# Nanobody substitutions against nucleotide pyrophosphohydrolase

The target is nucleotide pyrophosphohydrolase: MTTHTNLRAANIARQNEWDQDNQITASYRGNELAGEVGEACNIIKKLERERLGIRGSRATAEELADELADVVICVDLIAMHYGIDLEAAIARKFNATSEKVGLETRLASTGKA

The starting nanobody, numbered sequentially along its chain: QVQLQESGGGLVQAGGSLRLSCAASGSTSSIQFVGWYRQAPGKEREQVAGIVSTGLTVYADSVKGRFTISRDNDTVYLQMNSLKPEDTAVYYCAAVGLNPEYPGTWTRYWGQGTQVTVSS

Backbone model:
């Protein structure tokens, strides 16, 4: 979506509400991202084992959506701490890959946050 | 690297208004967020309002509808209307931005604070 620009402003505002002493850094967020990715992967594992009929705890697509949302939010927090325009970076990288492999699909950027 | 100069505090009767100003100088292009905070004696400092560099504003529930934060270039204002005795506090502005010395971190600069006293 186009929510990265809106997400960035909300992340900045909430970070300053939550952590008024600025103790949280990109390093902290890197550890948090690894955890969120692990949680998303655990949900994917459970969905796959249910499809295969393997015993174990189950999960739902809604739970996966929540964990994937946490991953995206955390990626933006890291970009925030480094001053990276993530929407622009995603578009540049997507388009560079398309060109390199000879595909026509492009992703438009809406500009800086 | 960023200096903040606050002004506009004082004594006002309940129901009155004050306008606080926070003028930033120095490396102001790195600023991502400016906030107003207040601390009453014996209480923890609380965020009152904030403005993100892109224009998004946020407010504490206790001041919504009464306080308005705005920015004009490198000066951030807090318009305080319908003041109540419970708004009595030292008000601080803080600017938060990218820390060039330690990439991946932010740095925070504080003003010296300005007293707001609301009499009943």
């Amino acid at each position: 979506m186009t929510t990265h620009t809106n997400l960035r402003a909300a992340n900045i505002a909430r970070q300053n509400e939550w952590d008024q002493d600025n103790q949280i850094t990109a390093s902290y967020r890197g550890n948090e991202l690894a955890g969120e990715v692990g949680e998303a992967c655990n949900i994917i594992k459970k969905l796959e084992r249910e499809r295969l009929g393997i015993r174990g705890s189950r999960a739902t697509a809604e739970e996966l959506a929540d964990e994937l949302a946490d991953v995206v939010i955390c990626v933006d927090l890291i970009a925030m701490h480094y001053g990276i325009d993530l929407e622009a970076a995603i578009a540049r990288k997507f388009n560079a890959t398309s060109e390199k492999v000879g595909l026509e699909t492009r992703l438009a950027s809406t500009g800086k946050a | 690297q960023v200096q903040l100069q606050e002004s506009g505090g004082g004594l006002v009767q309940a129901g009155g208004s004050l306008r606080l100003s926070c003028a930033a100088s120095g490396s102001t292009s790195s600023i991502q967020f400016v906030g107003w905070y207040r601390q009453a004696p014996g209480k923890e400092r609380e965020q009152v309002a904030g403005i993100v560099s892109t224009g998004l504003t946020v407010y504490a529930d206790s001041v919504k509808g009464r306080f308005t934060i705005s920015r004009d270039n490198d000066t951030v204002y807090l318009q305080m209307n319908s003041l109540k005795p419970e708004d009595t506090a030292v008000y601080y502005c803080a600017a938060v931005g990218l820390n060039p010395e330690y990439p991946g971190t932010w740095t925070r600069y504080w003003g010296q604070g300005t007293q707001v006293t609301v009499s009943s």

All structures and outcomes here are computed predictions, not measurements.

## Leu98 to Pro, Arg108 to Asn

Q: In the binder's CDR3, Leu98 rests against target Gly83, and Arg108 hydrogen-bonds to target Asn16, Asn22 and the Gln20 backbone. What happens with Leu98 to Pro and Arg108 to Asn?

A: The variant ranks far lower than the start, with no reliable pose. Proline restricts the backbone and may distort CDR3, but neither substitution is tested alone.

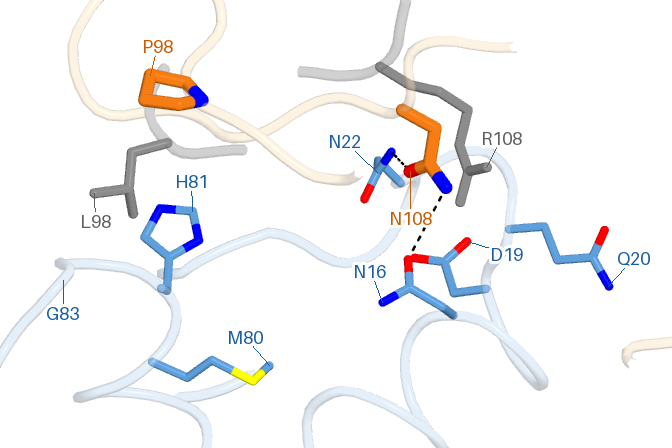
Arg108 to Asn and Leu98 to Pro near target Asn16, Gln20, Asn22 and Gly83, with old side chains gray, new ones orange and target residues blue. Each close-up shows one of several predicted models, with close polar atoms joined by dashes; only those that persist from model to model count as bonds in the text.

## Leu56 to Phe, Gly104 to Phe

Q: Binder Leu56, in CDR2, touches target Ala9, while Gly104, in CDR3, forms a backbone hydrogen bond with target Ala26. What if both become Phe?

A: Predicted affinity is about unchanged, and the starting design stays. Phe56 covers target Ala9 and Ala10, Phe104 trades the Ala26 bond for packing on target Tyr82, and binder Trp106 gains a bond to the target's Met80 backbone. Contacts with target Ala13, Gly83 and Ala113 are lost elsewhere, so gains and losses may cancel.

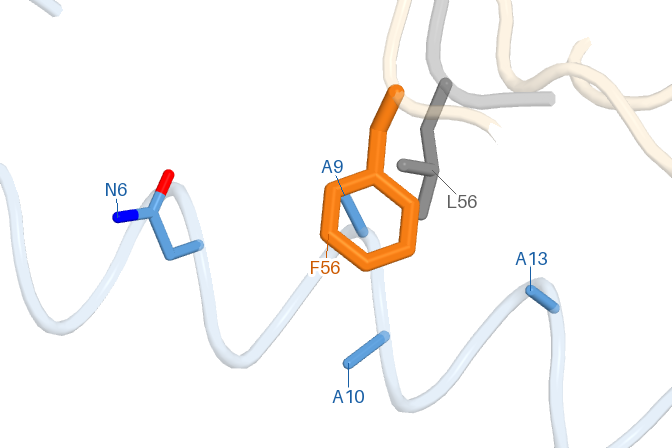
Leu56 to Phe beside target Asn6, Ala9, Ala10 and Ala13.

## Thr54 to Ile, Gly104 to Leu, Thr105 to Ser, Trp106 to Met

Q: Binder Thr54 (CDR2) meets target Ala113. In CDR3, Gly104 bonds to target Ala26, Thr105 touches Thr25, and Trp106 lies against Ile12 and Met80. How does changing them to Ile, Leu, Ser and Met, respectively, turn out?

A: It ranks far lower, and the complex cannot be modelled with confidence. Flexible methionine may be a poor replacement for tryptophan's broad ring, though any of the substitutions could contribute.

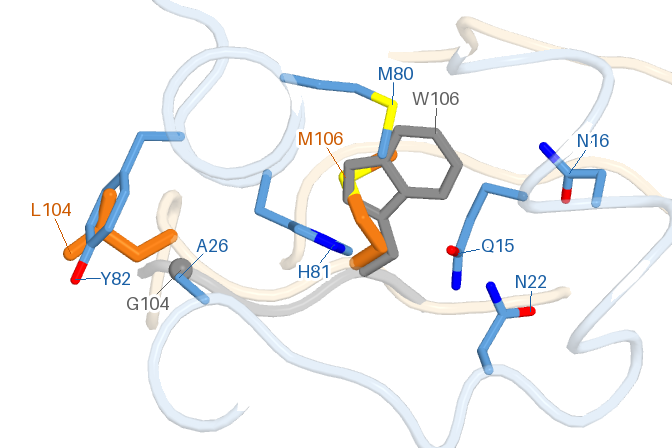
Gly104 to Leu and Trp106 to Met, overlaid on the earlier pose near target Ala26, Met80 and Tyr82.

## Thr54 to Ile, Val58 to Ile, Gly104 to Ile, Trp106 to Tyr

Q: Binder Thr54, Gly104 and Trp106 contact target Ala113, Ala26 and the Ile12–Met80 patch, respectively, and Val58 (CDR2) grazes target Ala13. What if Trp106 becomes Tyr and the others Ile?

A: Predicted affinity is far lower, and no dependable pose emerges. Branched isoleucine could strain the loop at 104, and tyrosine may cover the hydrophobic patch less well.

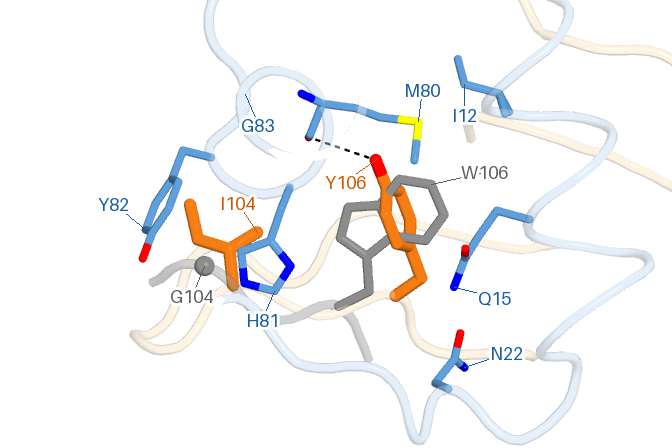
Trp106 to Tyr and Gly104 to Ile near target Ile12, Met80 and Tyr82.

## Leu98 to Phe, Thr105 to Ile

Q: Binder Leu98 sits against target Gly83, and binder Thr105 against target Thr25. What comes of Leu98 to Phe with Thr105 to Ile?

A: The variant ranks lower, and its placement is uncertain. Both side chains grow, so crowding is possible, but there are no trustworthy contacts to show it.

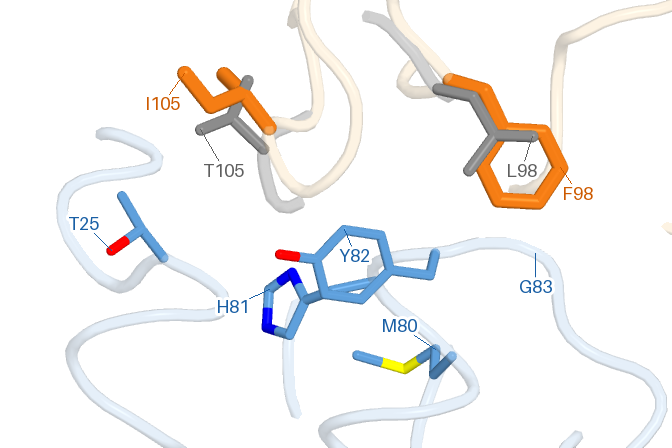
Leu98 to Phe and Thr105 to Ile near target Thr25, Tyr82 and Gly83.

## Leu56 to Val, Gly104 to Pro

Q: Binder Leu56 touches target Ala9, and the Gly104 backbone pairs with target Ala26. How do Leu56 to Val and Gly104 to Pro fare?

A: They rank far lower, without a credible pose. Valine has less reach, while proline stiffens the loop and lacks a backbone NH to donate. Either could matter.

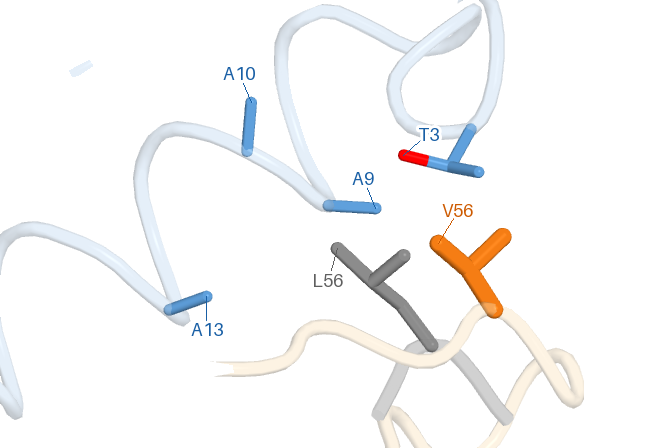
Leu56 to Val beside target Ala9, Ala10 and Ala13.

## Phe33 to Val, Leu98 to Pro

Q: Binder Phe33, in CDR1, lies across target Ile12, Ala13 and Asn16, and Leu98 meets target Gly83. What follows from Phe33 to Val and Leu98 to Pro?

A: Predicted affinity is far lower, with the binding geometry unresolved. Valine probably cannot span this helix face as a ring does, although Pro98, also present in the first variant, may share the blame.

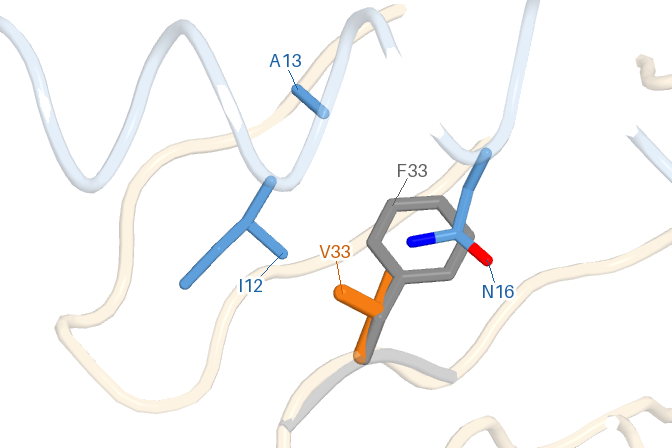
Phe33 to Val, overlaid on the earlier pose beside target Ile12, Ala13 and Asn16.

## Gln32 to Tyr, Trp106 to Tyr

Q: Binder Gln32, in CDR1, only brushes target Ile12, whereas Trp106 packs against target Ile12 and Met80. What if both become Tyr?

A: This variant ranks far lower and has no reliable pose. Every replacement of Trp106 so far accompanies a large drop, suggesting its larger ring matters, though it never changes alone.

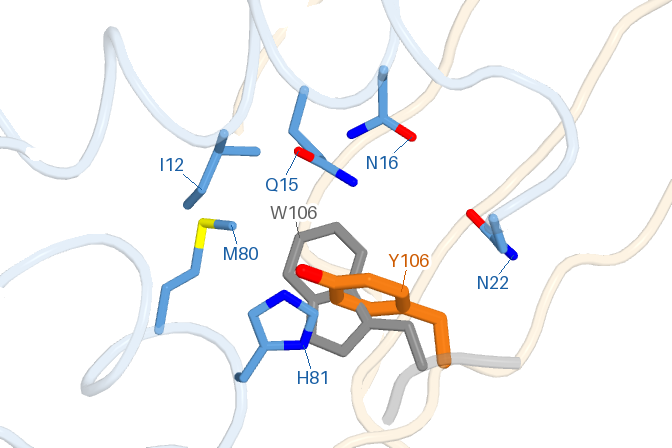
Trp106 to Tyr near target Ile12, Asn22 and Met80.

## Leu56 to Met, Val58 to Leu, Pro103 to Leu, Gly104 to Arg

Q: Binder Leu56 touches target Ala9, Val58 grazes Ala13, Pro103 (CDR3) rests on Tyr82, and Gly104 bonds to Ala26. How do Met56, Leu58, Leu103 and Arg104 compare?

A: Predicted affinity falls far lower, and the pose is too uncertain to read. Replacing the Pro–Gly pair may reshape CDR3, but the CDR2 substitutions cannot be cleared.

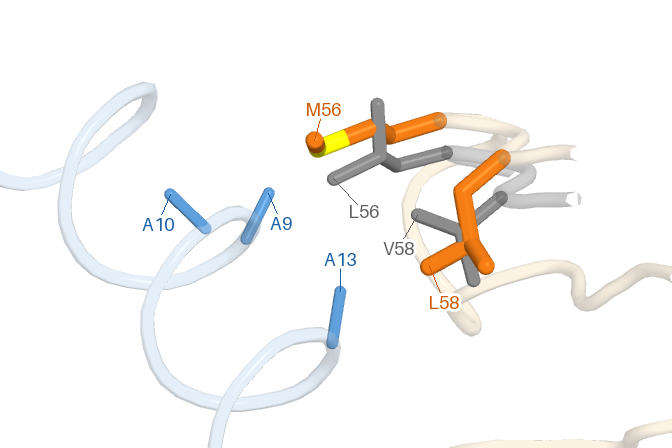
Leu56 to Met and Val58 to Leu beside target Ala9, Ala10 and Ala13.

## Leu56 to Tyr, Val96 to Ser

Q: Binder Leu56 touches target Ala9, and Val96, in CDR3, makes glancing contact with target Asn16 and Asn22. What do Leu56 to Tyr and Val96 to Ser do?

A: The variant ranks far higher and becomes the best design so far, carrying both substitutions forward. Tyr56 spreads over target Asn6, Ala9 and Ala10, and Ser96 hydrogen-bonds to target Asn16. In the binder's framework, Tyr37 gains a bond to the target's Asn16 backbone, Arg45 to Gln20, and Gln47 to the Glu17 backbone. Binder Val52 loses target Ala13, and Arg108 its bond to target Asn22.

Small alanines plausibly leave room for a flat ring, and a hydroxyl suits an asparagine better than valine's methyl groups do. The credit cannot be divided between them.

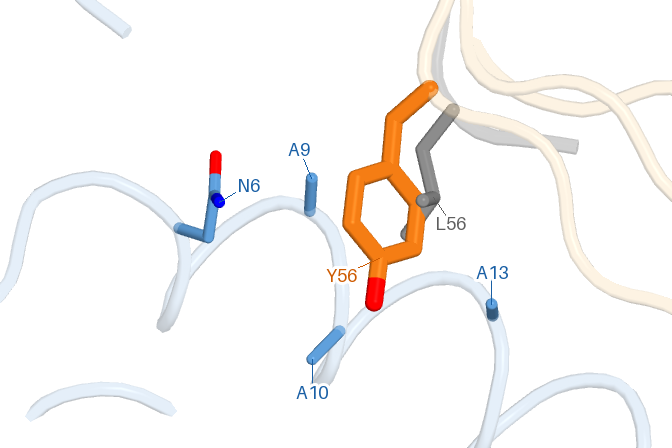
Leu56 to Tyr beside target Asn6, Ala9, Ala10 and Ala13.

## Thr54 to Asn, Tyr56 to Met, Val58 to Ala, Ser96 to Arg

Q: Binder Thr54 now skims target Ala9 and Ala113, Tyr56 covers Asn6, Ala9 and Ala10, Val58 packs against Ala13, and Ser96 bonds to Asn16. What if they become Asn, Met, Ala and Arg, respectively?

A: The result ranks far lower than the best design so far, with no convincing pose. CDR2 probably loses packing surface, and arginine may be too large for serine's place.

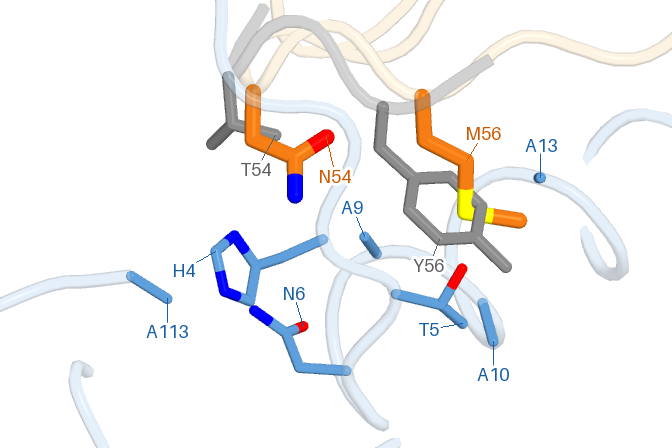
Tyr56 to Met and Thr54 to Asn near target Asn6, Ala9, Ala10 and Ala113.

## Gln32 to Glu, Tyr56 to Phe, Thr107 to Phe, Arg108 to Asn

Q: Binder Gln32 brushes target Ile12, Tyr56 covers Asn6, Ala9 and Ala10, Thr107 (CDR3) grazes Asn22, and Arg108 bonds to Asn16 and Gln20. How do Glu32, Phe56, Phe107 and Asn108 fare?

A: Predicted affinity is higher, making this the best design so far, with all four substitutions kept. Asn108 gives up target Asn16, keeps the Gln20 backbone bond, packs against Asp21 and Asn22, and hydrogen-bonds to Asn22. Binder Trp106 gains contact with target Asn22 and framework Trp110 bonds to target Asp21, while Gln47 loses its Glu17 bond. Phe56 retains target Ala9 and Ala10, and Glu32 and Phe107 remain peripheral.

A short amide may let this polar target loop nestle closer, though that effect is not isolated. Asn108 also appears in the first variant, so the drop there may owe more to Pro98.

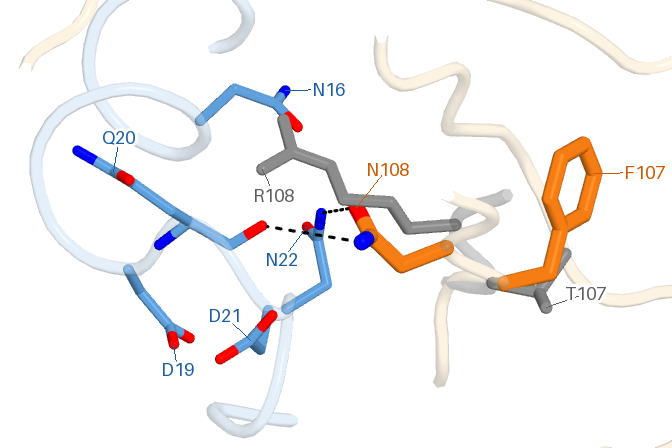
Arg108 to Asn and Thr107 to Phe near target Asn16, Gln20, Asp21 and Asn22.

## Thr54 to Asp, Phe56 to Leu, Phe107 to Ile, Asn108 to Arg

Q: Binder Thr54 skims target Ala9, Phe56 covers Ala9 and Ala10, Phe107 grazes Asn22, and Asn108 engages Gln20, Asp21 and Asn22. What happens with Asp54, Leu56, Ile107 and Arg108?

A: The variant ranks far lower. Asp54 and Ile107 stay marginal, Leu56 reaches only target Ala9, and Arg108 turns back to target Asn16 and Gln20. Binder Val52 regains target Ala13, but Arg45, Trp106 and Trp110 lose contacts with the target's Gln20–Asn22 loop. A looser fit there and less helix coverage may explain the drop.

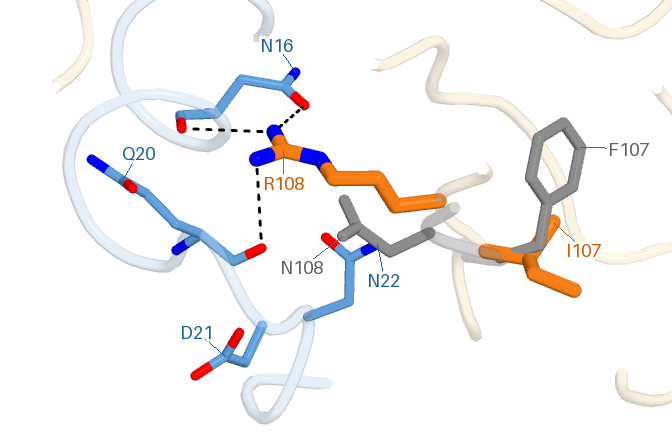
Asn108 to Arg and Phe107 to Ile near target Asn16, Gln20, Asp21 and Asn22.

## Phe33 to Leu, Trp106 to Gln

Q: Binder Phe33 spans target Ile12, Ala13 and Asn16. Trp106 contacts target Ile12, Asn22 and Met80, bonding to the Met80 backbone. What about Phe33 to Leu with Trp106 to Gln?

A: Predicted affinity is far lower, and no trustworthy pose is found. Removing both rings probably strips the hydrophobic cover from target Ile12.

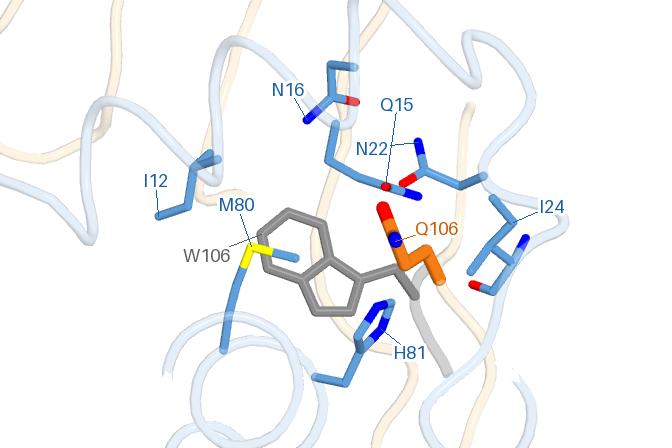
Trp106 to Gln, overlaid on the earlier pose near target Ile12, Asn22 and Met80.

## Phe33 to Tyr, Ser96 to Arg

Q: Binder Phe33 lies on target Ile12, Ala13 and Asn16, and Ser96 bonds to that same Asn16. How do Phe33 to Tyr and Ser96 to Arg compare?

A: They rank lower. Tyr33 keeps the same contacts, and Arg96 both bonds to and packs against target Asn16. Binder Phe56 and Trp106 add contacts, but Gly104 loses target Ala26, Thr105 loses Thr25, and Arg45 loses its backbone bond with Gln20. The extra bulk may displace CDR3.

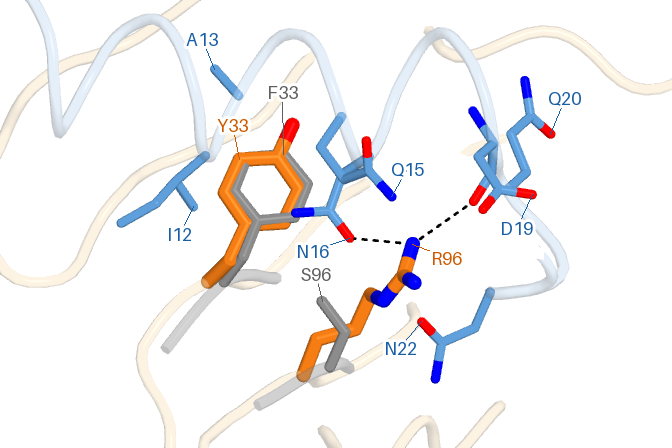
Phe33 to Tyr and Ser96 to Arg near target Ile12, Ala13, Asn16 and Gln20.

## Phe56 to Val, Ser96 to Lys, Pro103 to Gln, Gly104 to Glu

Q: Binder Phe56 covers target Ala9 and Ala10, Ser96 bonds to Asn16, Pro103 rests on Tyr82, and Gly104 pairs with Ala26. What do Val56, Lys96, Gln103 and Glu104 bring?

A: Predicted affinity is lower. Lys96 bonds to target Asn16 and Gln20, Gln103 keeps Tyr82, and Glu104 bonds to Ala26, Ser27 and His81. However, Val56 loses target Ala10, binder Trp106 and Asn108 lose interactions with target Asn22, and Trp110 loses its Asp21 bond. The new hydrogen bonds, which must compete with water, apparently do not compensate.

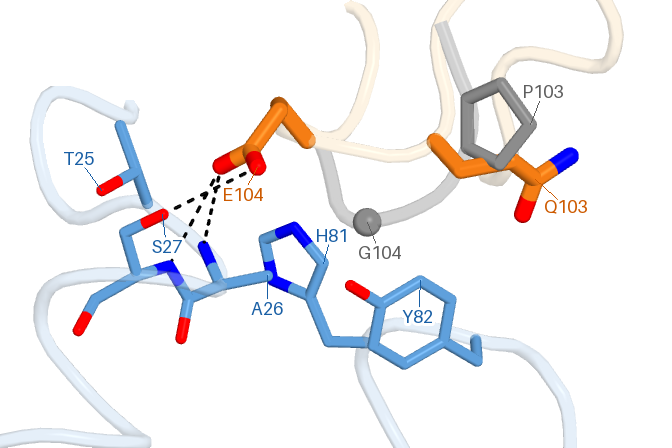
Gly104 to Glu and Pro103 to Gln near target Ala26, Ser27, His81 and Tyr82.

## Phe33 to Asn, Thr54 to Leu, Gly104 to Phe, Thr105 to Gln

Q: Binder Phe33 spans target Ile12, Ala13 and Asn16, Thr54 skims Ala9, Gly104 bonds to Ala26, and Thr105 touches Thr25. What if they become Asn, Leu, Phe and Gln, respectively?

A: This ranks far lower, with no dependable placement. Phe104 appears earlier in a variant with an unchanged rank, so suspicion falls more on the others, especially a small polar Asn33 facing the largely nonpolar helix patch.

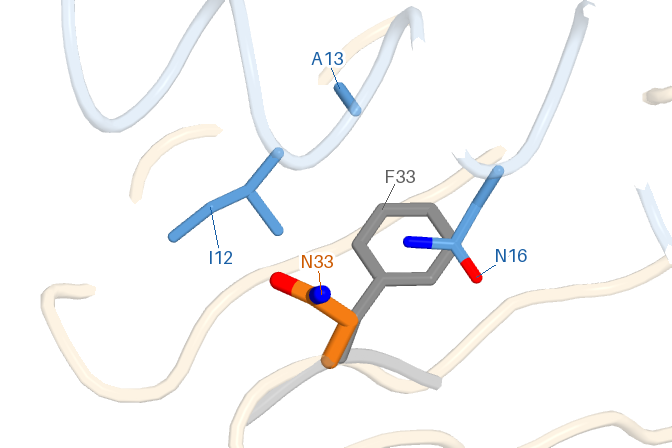
Phe33 to Asn, overlaid on the earlier pose beside target Ile12, Ala13 and Asn16.

## The final design

The best design overall carries Gln32 to Glu, Leu56 to Phe, Val96 to Ser, Thr107 to Phe and Arg108 to Asn. It ranks far higher than the start, and its predicted interface is moderately confident.

Its sequence is: QVQLQESGGGLVQAGGSLRLSCAASGSTSSIEFVGWYRQAPGKEREQVAGIVSTGFTVYADSVKGRFTISRDNDTVYLQMNSLKPEDTAVYYCAASGLNPEYPGTWFNYWGQGTQVTVSS

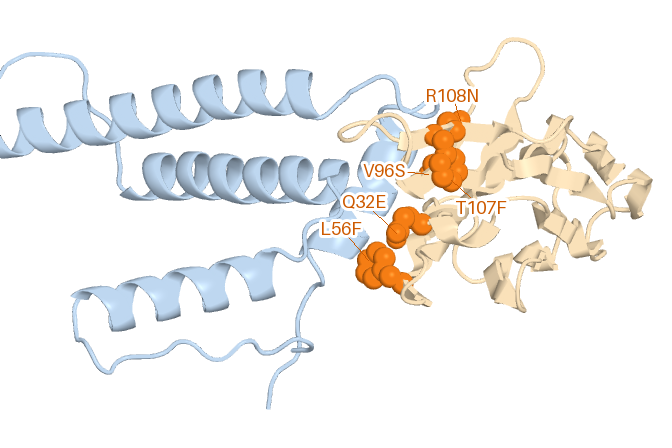
The whole final complex, with the target pale blue, the binder pale orange and side chains that differ from the start as orange spheres.

## What this target wants from a binder

The predictions favor aromatic cover on the target's helices: binder Phe33 over Ile12, Ala13 and Asn16, Phe or Tyr at 56 over Ala9 and Ala10, and Trp106 against Ile12 and Met80. Around target Asn16 and the Gln20–Asn22 loop, they favor short polar side chains, binder Ser96 and Asn108, supported by framework Tyr37, Trp110 and Arg45, which forms a salt bridge with target Asp21. They also favor retaining binder Leu98, Pro103, Gly104 and Thr105, which meet target Gly83, Tyr82, Ala26 and Thr25.

Because substitutions always come in groups, these preferences are inferences. The predictions argue against losing the ring at binder position 33 or 56, replacing Trp106, putting long basic residues at 96, introducing proline at 98 or 104, and adding hydrogen bonds at the expense of existing packing.